The starting design is a 73-residue minibinder modelled against a transcobalamin-like C-terminal domain-containing protein from Aerococcus, or possibly one domain of it.

Target sequence: MKKGLWKFFLGLLMIAGLGACQQNVKPQEDLTIQVYVDGKLLEDKSLPKEEVIGETLLDVMADHYELETDGHYIQAINGYREDPLAKRWWRYELNQESSDIPLDQVQIERGDQVVWKLDKIS

Starting design: EKTIYIFNLGDDIKAVIFYDADDDEYPSLFLVKDKDIDGAKNEEEFRKNAIFKREISKKIFEYFLKNFEYEKQ

The two are predicted to dock like this:
């Protein structure tokens, strides 16, 4: 019965060679950024992971959008400015979770999803 | 020591801003519904009940001071 264990080890080695063909999953590894204003989708970008991995969210946004920023948060994206007096604020979700982390402290990871929303807080 | 500013924004919402005049840090802002403000006495309680929170610039804080009635604590 000891010969069966040896054959099992050889089978495992042969299986390891098959994985290379199945790892070409490019679109799910890219950063996606959506920008909503008053519930309307205005911008929808997919950025290659090779261009954005390890960059801060602030730098990525600055490279791809017209921003007004204080270096931690964004006050305007492409001319759409927040209005604190009207309770209209830019906010973002990172991977479907609301975040208030300063943008210069968020490093982009493979497959991250960012959703920006400007609307009235109620 | 931080001063608490409570601004009435209408629509049953208050802005609560924590500000320290002796520090260069960004003020902390919390938007809180009126029903949730009565029991809150400190920043942790406001953060727990906030419907929105962010650090703001002193320029934005000055906009609140200029445009809304407020109470200090």
């Amino acid at each position: 019965m000891k010969k069966g264990l040896w054959k099992f080890f050889l089978g495992l080695l042969m299986i390891a060679g098959l994985g290379a063909c199945q790892q070409n999953v490019k679109p799910q590894e890219d950063l996606t950024i959506q920008v909503y204003v008053d519930g309307k989708l205005l911008e929808d970008k997919s950025l290659p992971k090779e261009e954005v991995i390890g960059e801060t969210l602030l730098d990525v946004m600055a490279d791809h959008y017209e921003l007004e920023t204080d270096g931690h948060y964004i006050q305007a994206i492409n001319g759409y400015r927040e209005d604190p007096l009207a309770k209209r604020w830019w906010r973002y979700e990172l991977n479907q979770e609301s975040s208030d982390i300063p943008l210069d402290q968020v490093q982009i990871e493979r497959g991250d999803q960012v959703v920006w929303k400007l609307d009235k807080i109620s | 020591e931080k001063t608490i500013y409570i601004f009435n924004l209408g629509d049953d919402i208050k802005a609560v801003i924590f500000y320290d005049a002796d520090d260069d840090e960004y003020p902390s802002l919390f938007l809180v519904k009126d029903k949730d403000i009565d029991g809150a006495k400190n920043e942790e309680e406001f953060r727990k009940n906030a419907i929105f929170k962010r650090e703001i610039s002193k320029k934005i804080f000055e906009y609140f001071l200029k445009n809304f009635e407020y109470e200090k604590q």

The binder's strands lie against target W89 and I121, with binder R54 reaching target Y73, W89 and E82. Its second helix and the following loop cover target P84 and L85, while binder D11 pairs with target K87 and K120. All structures and effects described here come from computation, not measurement. Each step alters the parent sequence, meaning the best design up to that point.

## Step 1: position 54

The variant with R to M at position 54 shows far poorer predicted binding. In the parent, this fourth-strand arginine rests against target Y73 and W89 and forms a salt bridge with E82. The variant cannot be placed reliably on the target. Methionine is long and flexible but uncharged, so the missing salt bridge is a likely cause. R54 stays.

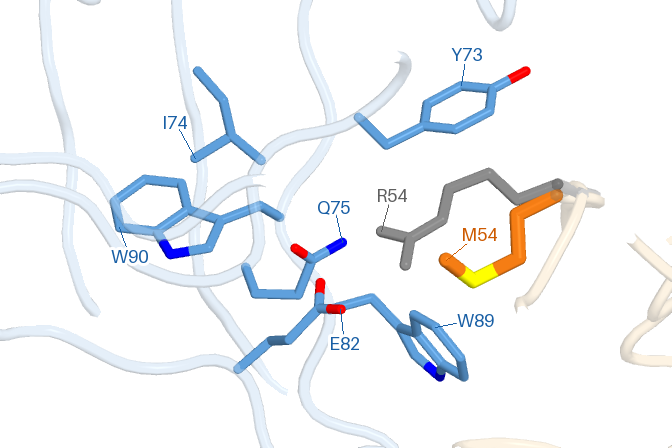
R to M at position 54, overlaid on the parent's pose near target Y73, E82 and W89, with the old side chain gray, the new one orange and target residues blue. Each close-up shows one of several predicted models, with close polar atoms joined by dashes; some don't hold up in repeat predictions, and the text doesn't count them.

## Step 2: positions 37, 53 and 55

With I to V at position 37, K to P at 53 and E to R at 55, the predicted interaction is essentially preserved. Loop position 37 has no consistent target contact either way. On the fourth strand, proline touches target D100 as lysine did, and the new arginine reaches Y73 and D100, where glutamate only grazed Y73.

Binder Y26 and F52 pick up target Y73 and R91, respectively, but binder D11 loses its salt bridge to K120 and R54 leaves Y73. These shifts may offset one another, and the parent is kept.

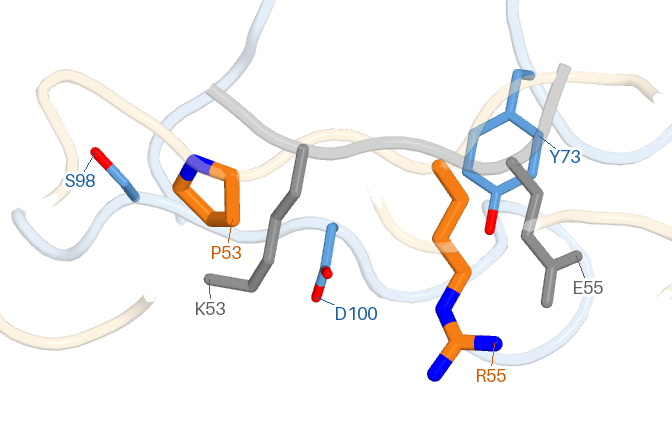
K to P at position 53 and E to R at 55, with target Y73, S98 and D100.

## Step 3: positions 54, 60 and 63

Combining R to M at position 54, I to Y at 60 and Y to V at 63 brings a large predicted loss. In the parent's second helix, I60 meets target P84 and Y63 brushes L85. The variant has no dependable binding pose. The methionine was enough for that in step 1, so little can be learned about the helix replacements. None is kept.

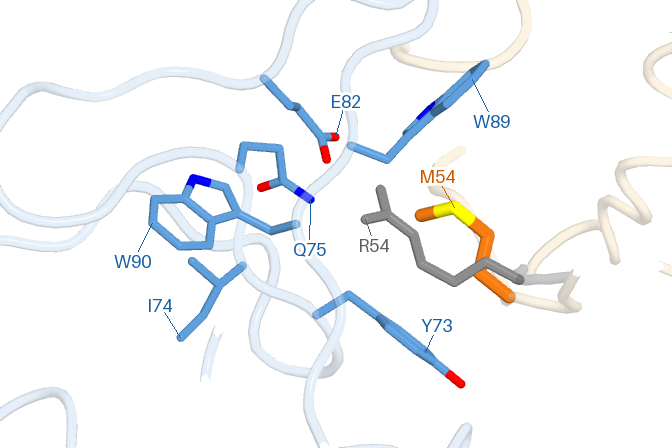
R to M at position 54, with target Y73, E82 and W89.

## Step 4: positions 31, 54 and 68

Together, L to G at position 31, R to Y at 54 and F to H at 68 appear strongly unfavorable to predicted binding. Again the binder finds no convincing placement. Glycine removes the side chain that met target I121, tyrosine cannot form a salt bridge with E82, and histidine puts a more polar ring where phenylalanine covered L85. Losing the arginine may be sufficient, but the effects cannot be separated. The parent stands.

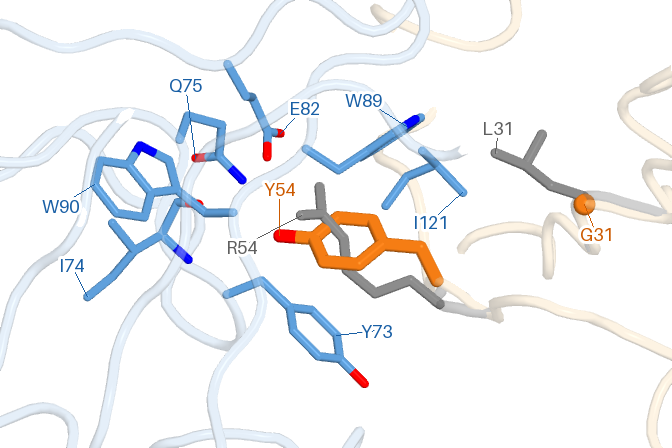
R to Y at position 54 and L to G at 31, overlaid on the parent's pose near target Y73, E82, W89 and I121.

## Step 5: position 60

Given I to L at position 60, the variant is expected to bind about as well as the parent sequence. Leucine keeps this helix position against target P84 and also reaches W89. Meanwhile binder F64 loses W89, and binder L9 loses its backbone hydrogen bond to K87. The two isomers seem to serve this nonpolar patch similarly, and I60 remains.

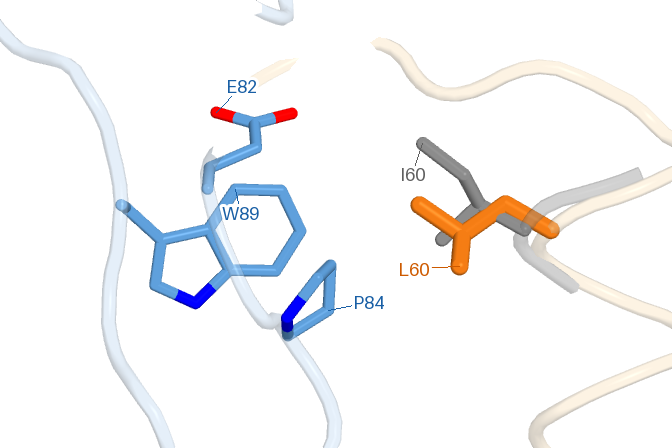
I to L at position 60, with target E82, P84 and W89.

## Step 6: position 64

The variant with F to Y at position 64 shows better predicted binding. Phenylalanine, in the second helix, lies against target P84 and W89. Tyrosine keeps P84, touches L85 in place of W89 and forms a hydrogen bond to the P84 backbone. The added hydroxyl probably accounts for the gain, giving a backbone carbonyl a partner while the ring still covers nonpolar surface. This variant becomes the parent.

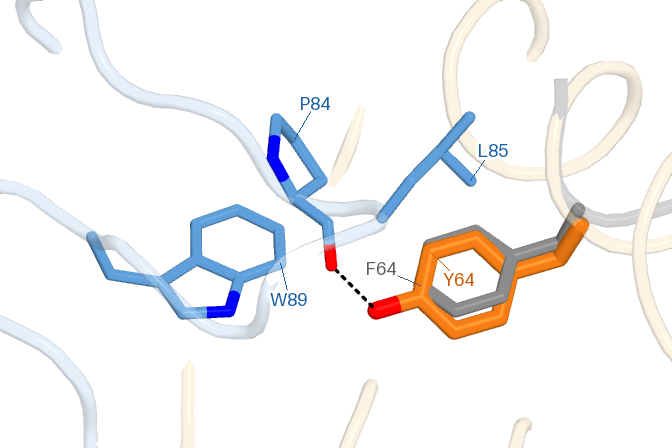
F to Y at position 64, with target P84, L85 and W89.

## Step 7: position 63

With Y to L at position 63, the predicted interaction is strengthened. In the current parent, this helix tyrosine sits against target L85, and leucine does the same. A compact aliphatic side chain may fit there more easily, and leucine generally favors helices, but the contacts alone do not explain the gain. L63 is carried forward alongside Y64.

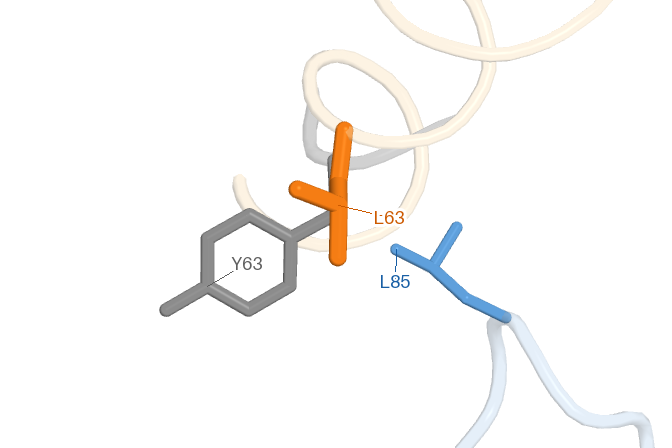
Y to L at position 63, with target L85.

## Step 8: positions 51, 55 and 68

The combination of I to L at position 51, E to Q at 55 and F to L at 68 yields a predicted gain. On the fourth strand, L51 keeps the contact with target I121, and Q55 settles against Y73, which glutamate hardly reached. In the loop after the helix, L68 takes over the contact with target L85.

Both leucines keep nonpolar surface covered, and a neutral amide may sit more comfortably than a carboxylate beside an aromatic ring. No replacement can be credited individually, and all three enter the parent.

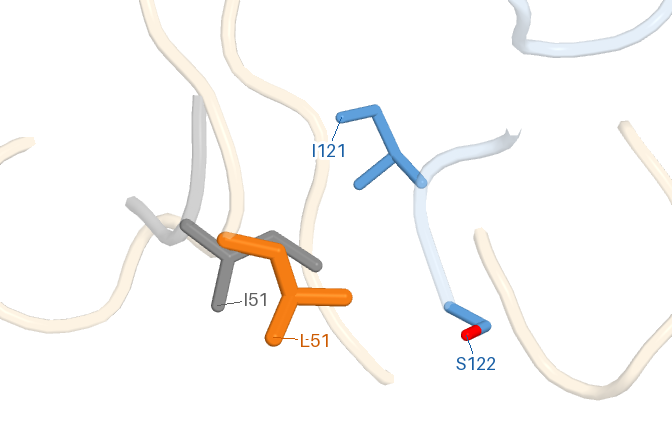
I to L at position 51, with target I121 and S122.

## Step 9: position 23

D to T at position 23 seems inconsequential for predicted binding. Neither side chain makes a lasting contact with the target from this loop, which is probably why removing the charge matters little. The parent retains D23.

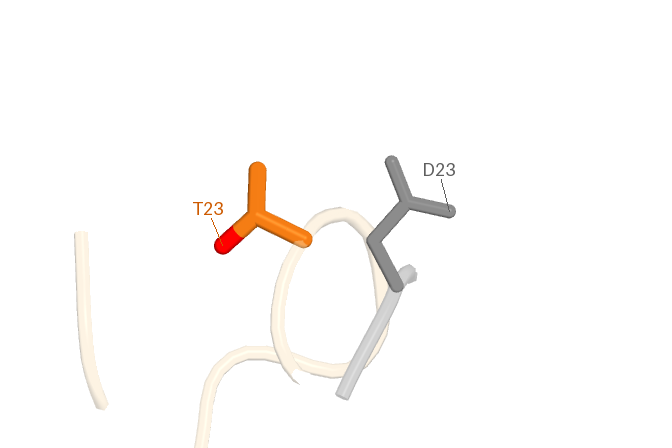
D to T at position 23, with no target residue near enough to draw.

## Step 10: positions 52, 64 and 68

Given F to H at position 52, Y to L at 64 and L to A at 68, the variant is expected to fall far short of the parent. Histidine keeps the fourth strand's contacts with target W89, R91 and I121, though with a more polar ring. L64 still touches target P84 and L85 but cannot make the backbone hydrogen bond, and the small A68 scarcely reaches L85.

Binder L51 also loses target I121 and L63 loses L85, while Y26 gains a hydrogen bond to target H72. Thinner coverage of both nonpolar patches and the missing hydroxyl could all contribute. The set is discarded.

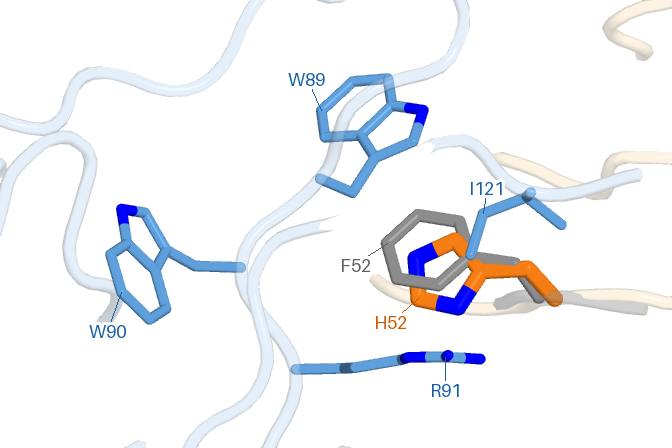
F to H at position 52, with target W89, W90, R91 and I121.

## Step 11: position 9

The variant with L to M at position 9 shows largely unchanged predicted binding. This first-strand residue touches target K87 and forms a backbone hydrogen bond with it, and methionine preserves both. It also reaches target L85, and binder L31 gains K87, but these additions apparently offer little. L9 stays.

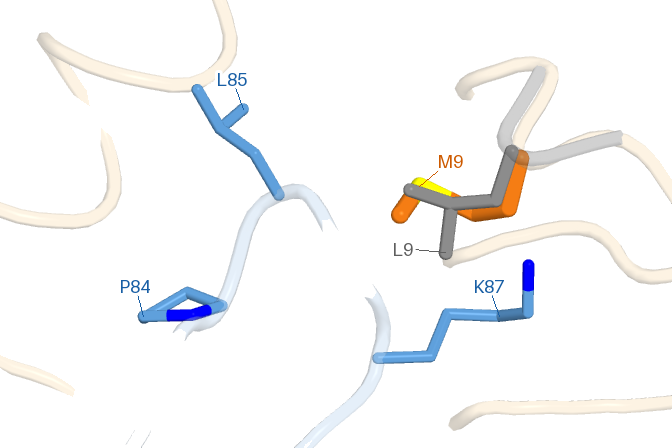
L to M at position 9, with target P84, L85 and K87.

## Step 12: position 31

With L to R at position 31, the predicted interaction is greatly weakened. Leucine on the third strand meets target I121, whereas arginine moves to S122 and hydrogen-bonds to its backbone. Binder D11 loses its salt bridges to target K87 and K120, and L9 no longer rests against K87, although Y26 gains contact and a backbone hydrogen bond with target D70.

A positive charge seems poorly suited to a nonpolar spot near target lysines, and the new hydrogen bonds do not compensate. The parent keeps L31.

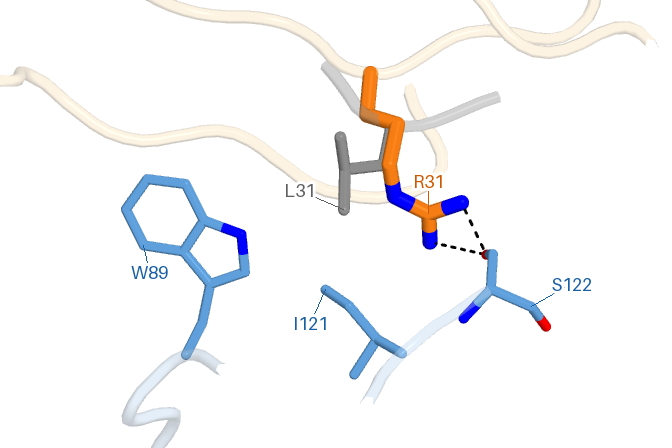
L to R at position 31, with target W89, I121 and S122.

## Step 13: position 54

R to V at position 54 produces a large predicted loss. The modelled binder no longer has a reliable position on the target. Valine suits a strand, but has neither the charge to pair with target E82 nor arginine's reach along Y73 and W89. Since the longer methionine also fared badly, nonpolar contact alone appears insufficient here. R54 is retained.

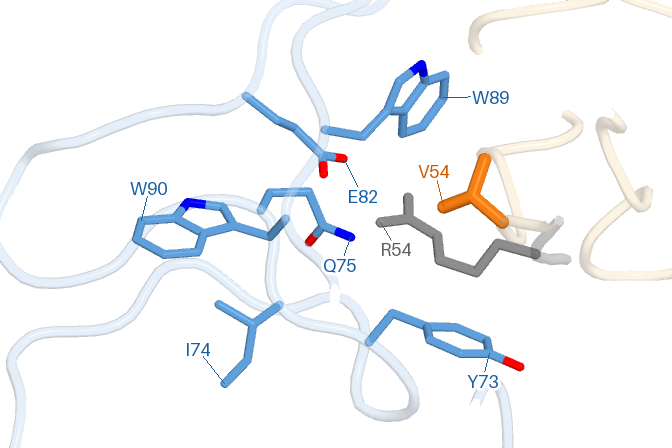
R to V at position 54, overlaid on the parent's pose near target Y73, E82 and W89.

## Step 14: positions 11, 26 and 53

D to E at position 11, Y to R at 26 and K to H at 53 together appear neutral for predicted binding. In the binder's loops, E11 maintains the salt bridges with target K87 and K120, and R26 lies against H72 as tyrosine did. On the fourth strand, H53 hydrogen-bonds to target D100, which lysine simply touched. Each position keeps its partners, plausibly explaining the similar result. The parent is unchanged.

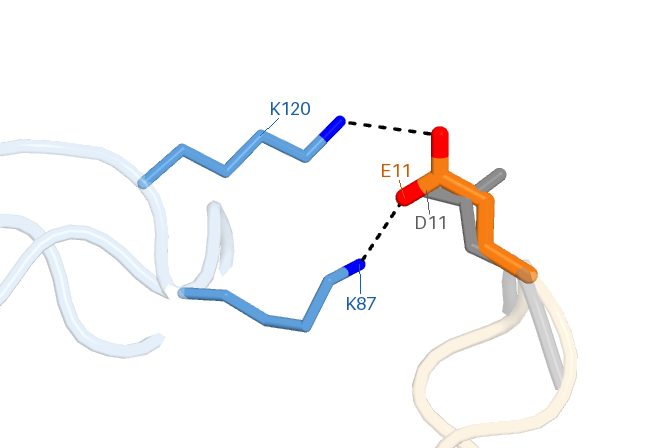
D to E at position 11, with target K87 and K120.

## Step 15: position 26

Given Y to N at position 26, the variant is expected to roughly equal the parent in binding. The shorter asparagine only skims target H72, where the tyrosine ring made fuller contact. This loop contact therefore seems to contribute little. Y26 remains.

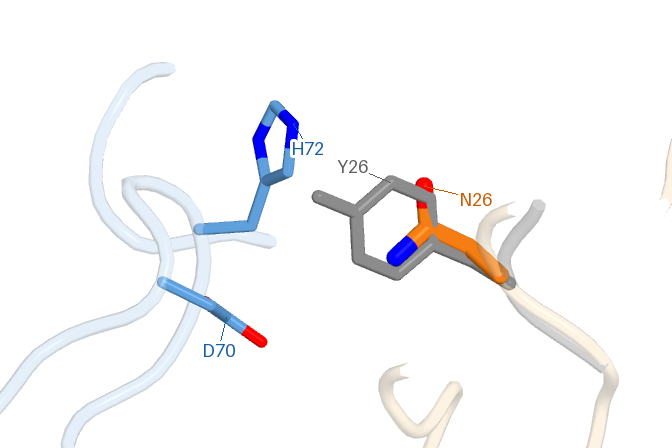
Y to N at position 26, with target D70 and H72.

## Step 16: position 51

The variant with L to W at position 51 shows much poorer predicted binding. Tryptophan touches target S122 in place of I121, and binder K53, on the same strand, loses target D100. Isoleucine and leucine both reach I121, so the bulky indole probably fits badly and disturbs how the strand sits. L51 stays.

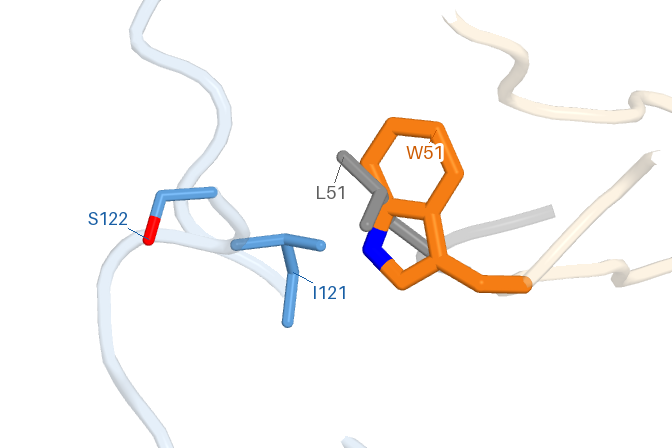
L to W at position 51, with target I121 and S122.

## The final design and what the target favors

The best design overall comes from step 8 and carries L51, Q55, L63, Y64 and L68. Its interface is modelled with confidence, and its predicted binding is far better than that of the starting design.

Final design: EKTIYIFNLGDDIKAVIFYDADDDEYPSLFLVKDKDIDGAKNEEEFRKNALFKRQISKKIFELYLKNLEYEKQ

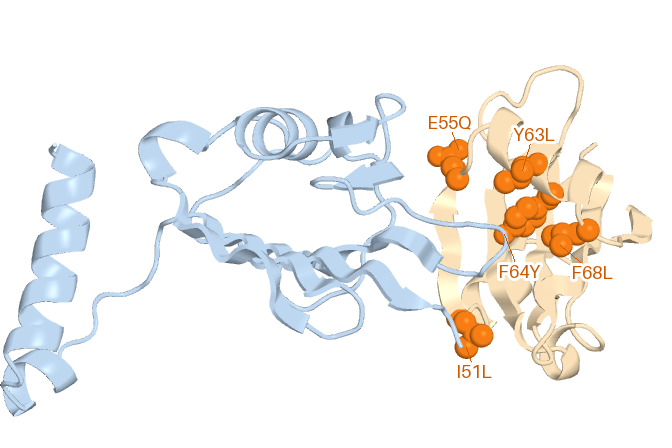
The final complex, with the target pale blue, the binder pale orange and side chains that differ from the start as orange spheres.

The predictions favor arginine at binder position 54, where it pairs with target E82 and lies along Y73 and W89. Every variant lacking it loses its modelled pose. Around target P84 and L85, they favor tyrosine at 64 for its backbone hydrogen bond, leucine at 63 and isoleucine or leucine at 60. Leucine at 68 and phenylalanine at 52, the latter spanning target W89, R91 and I121, belong to the best design but are never tested alone.

Beside target I121, the predictions favor medium-sized aliphatic side chains at binder positions 31 and 51, and argue against arginine at 31 or tryptophan at 51. An acidic residue at 11 suits target K87 and K120, while positions 9, 23, 26 and 53 tolerate the replacements tried. New contacts appear to be of little use when they cost the binder its hold on the nonpolar patches or its salt bridges.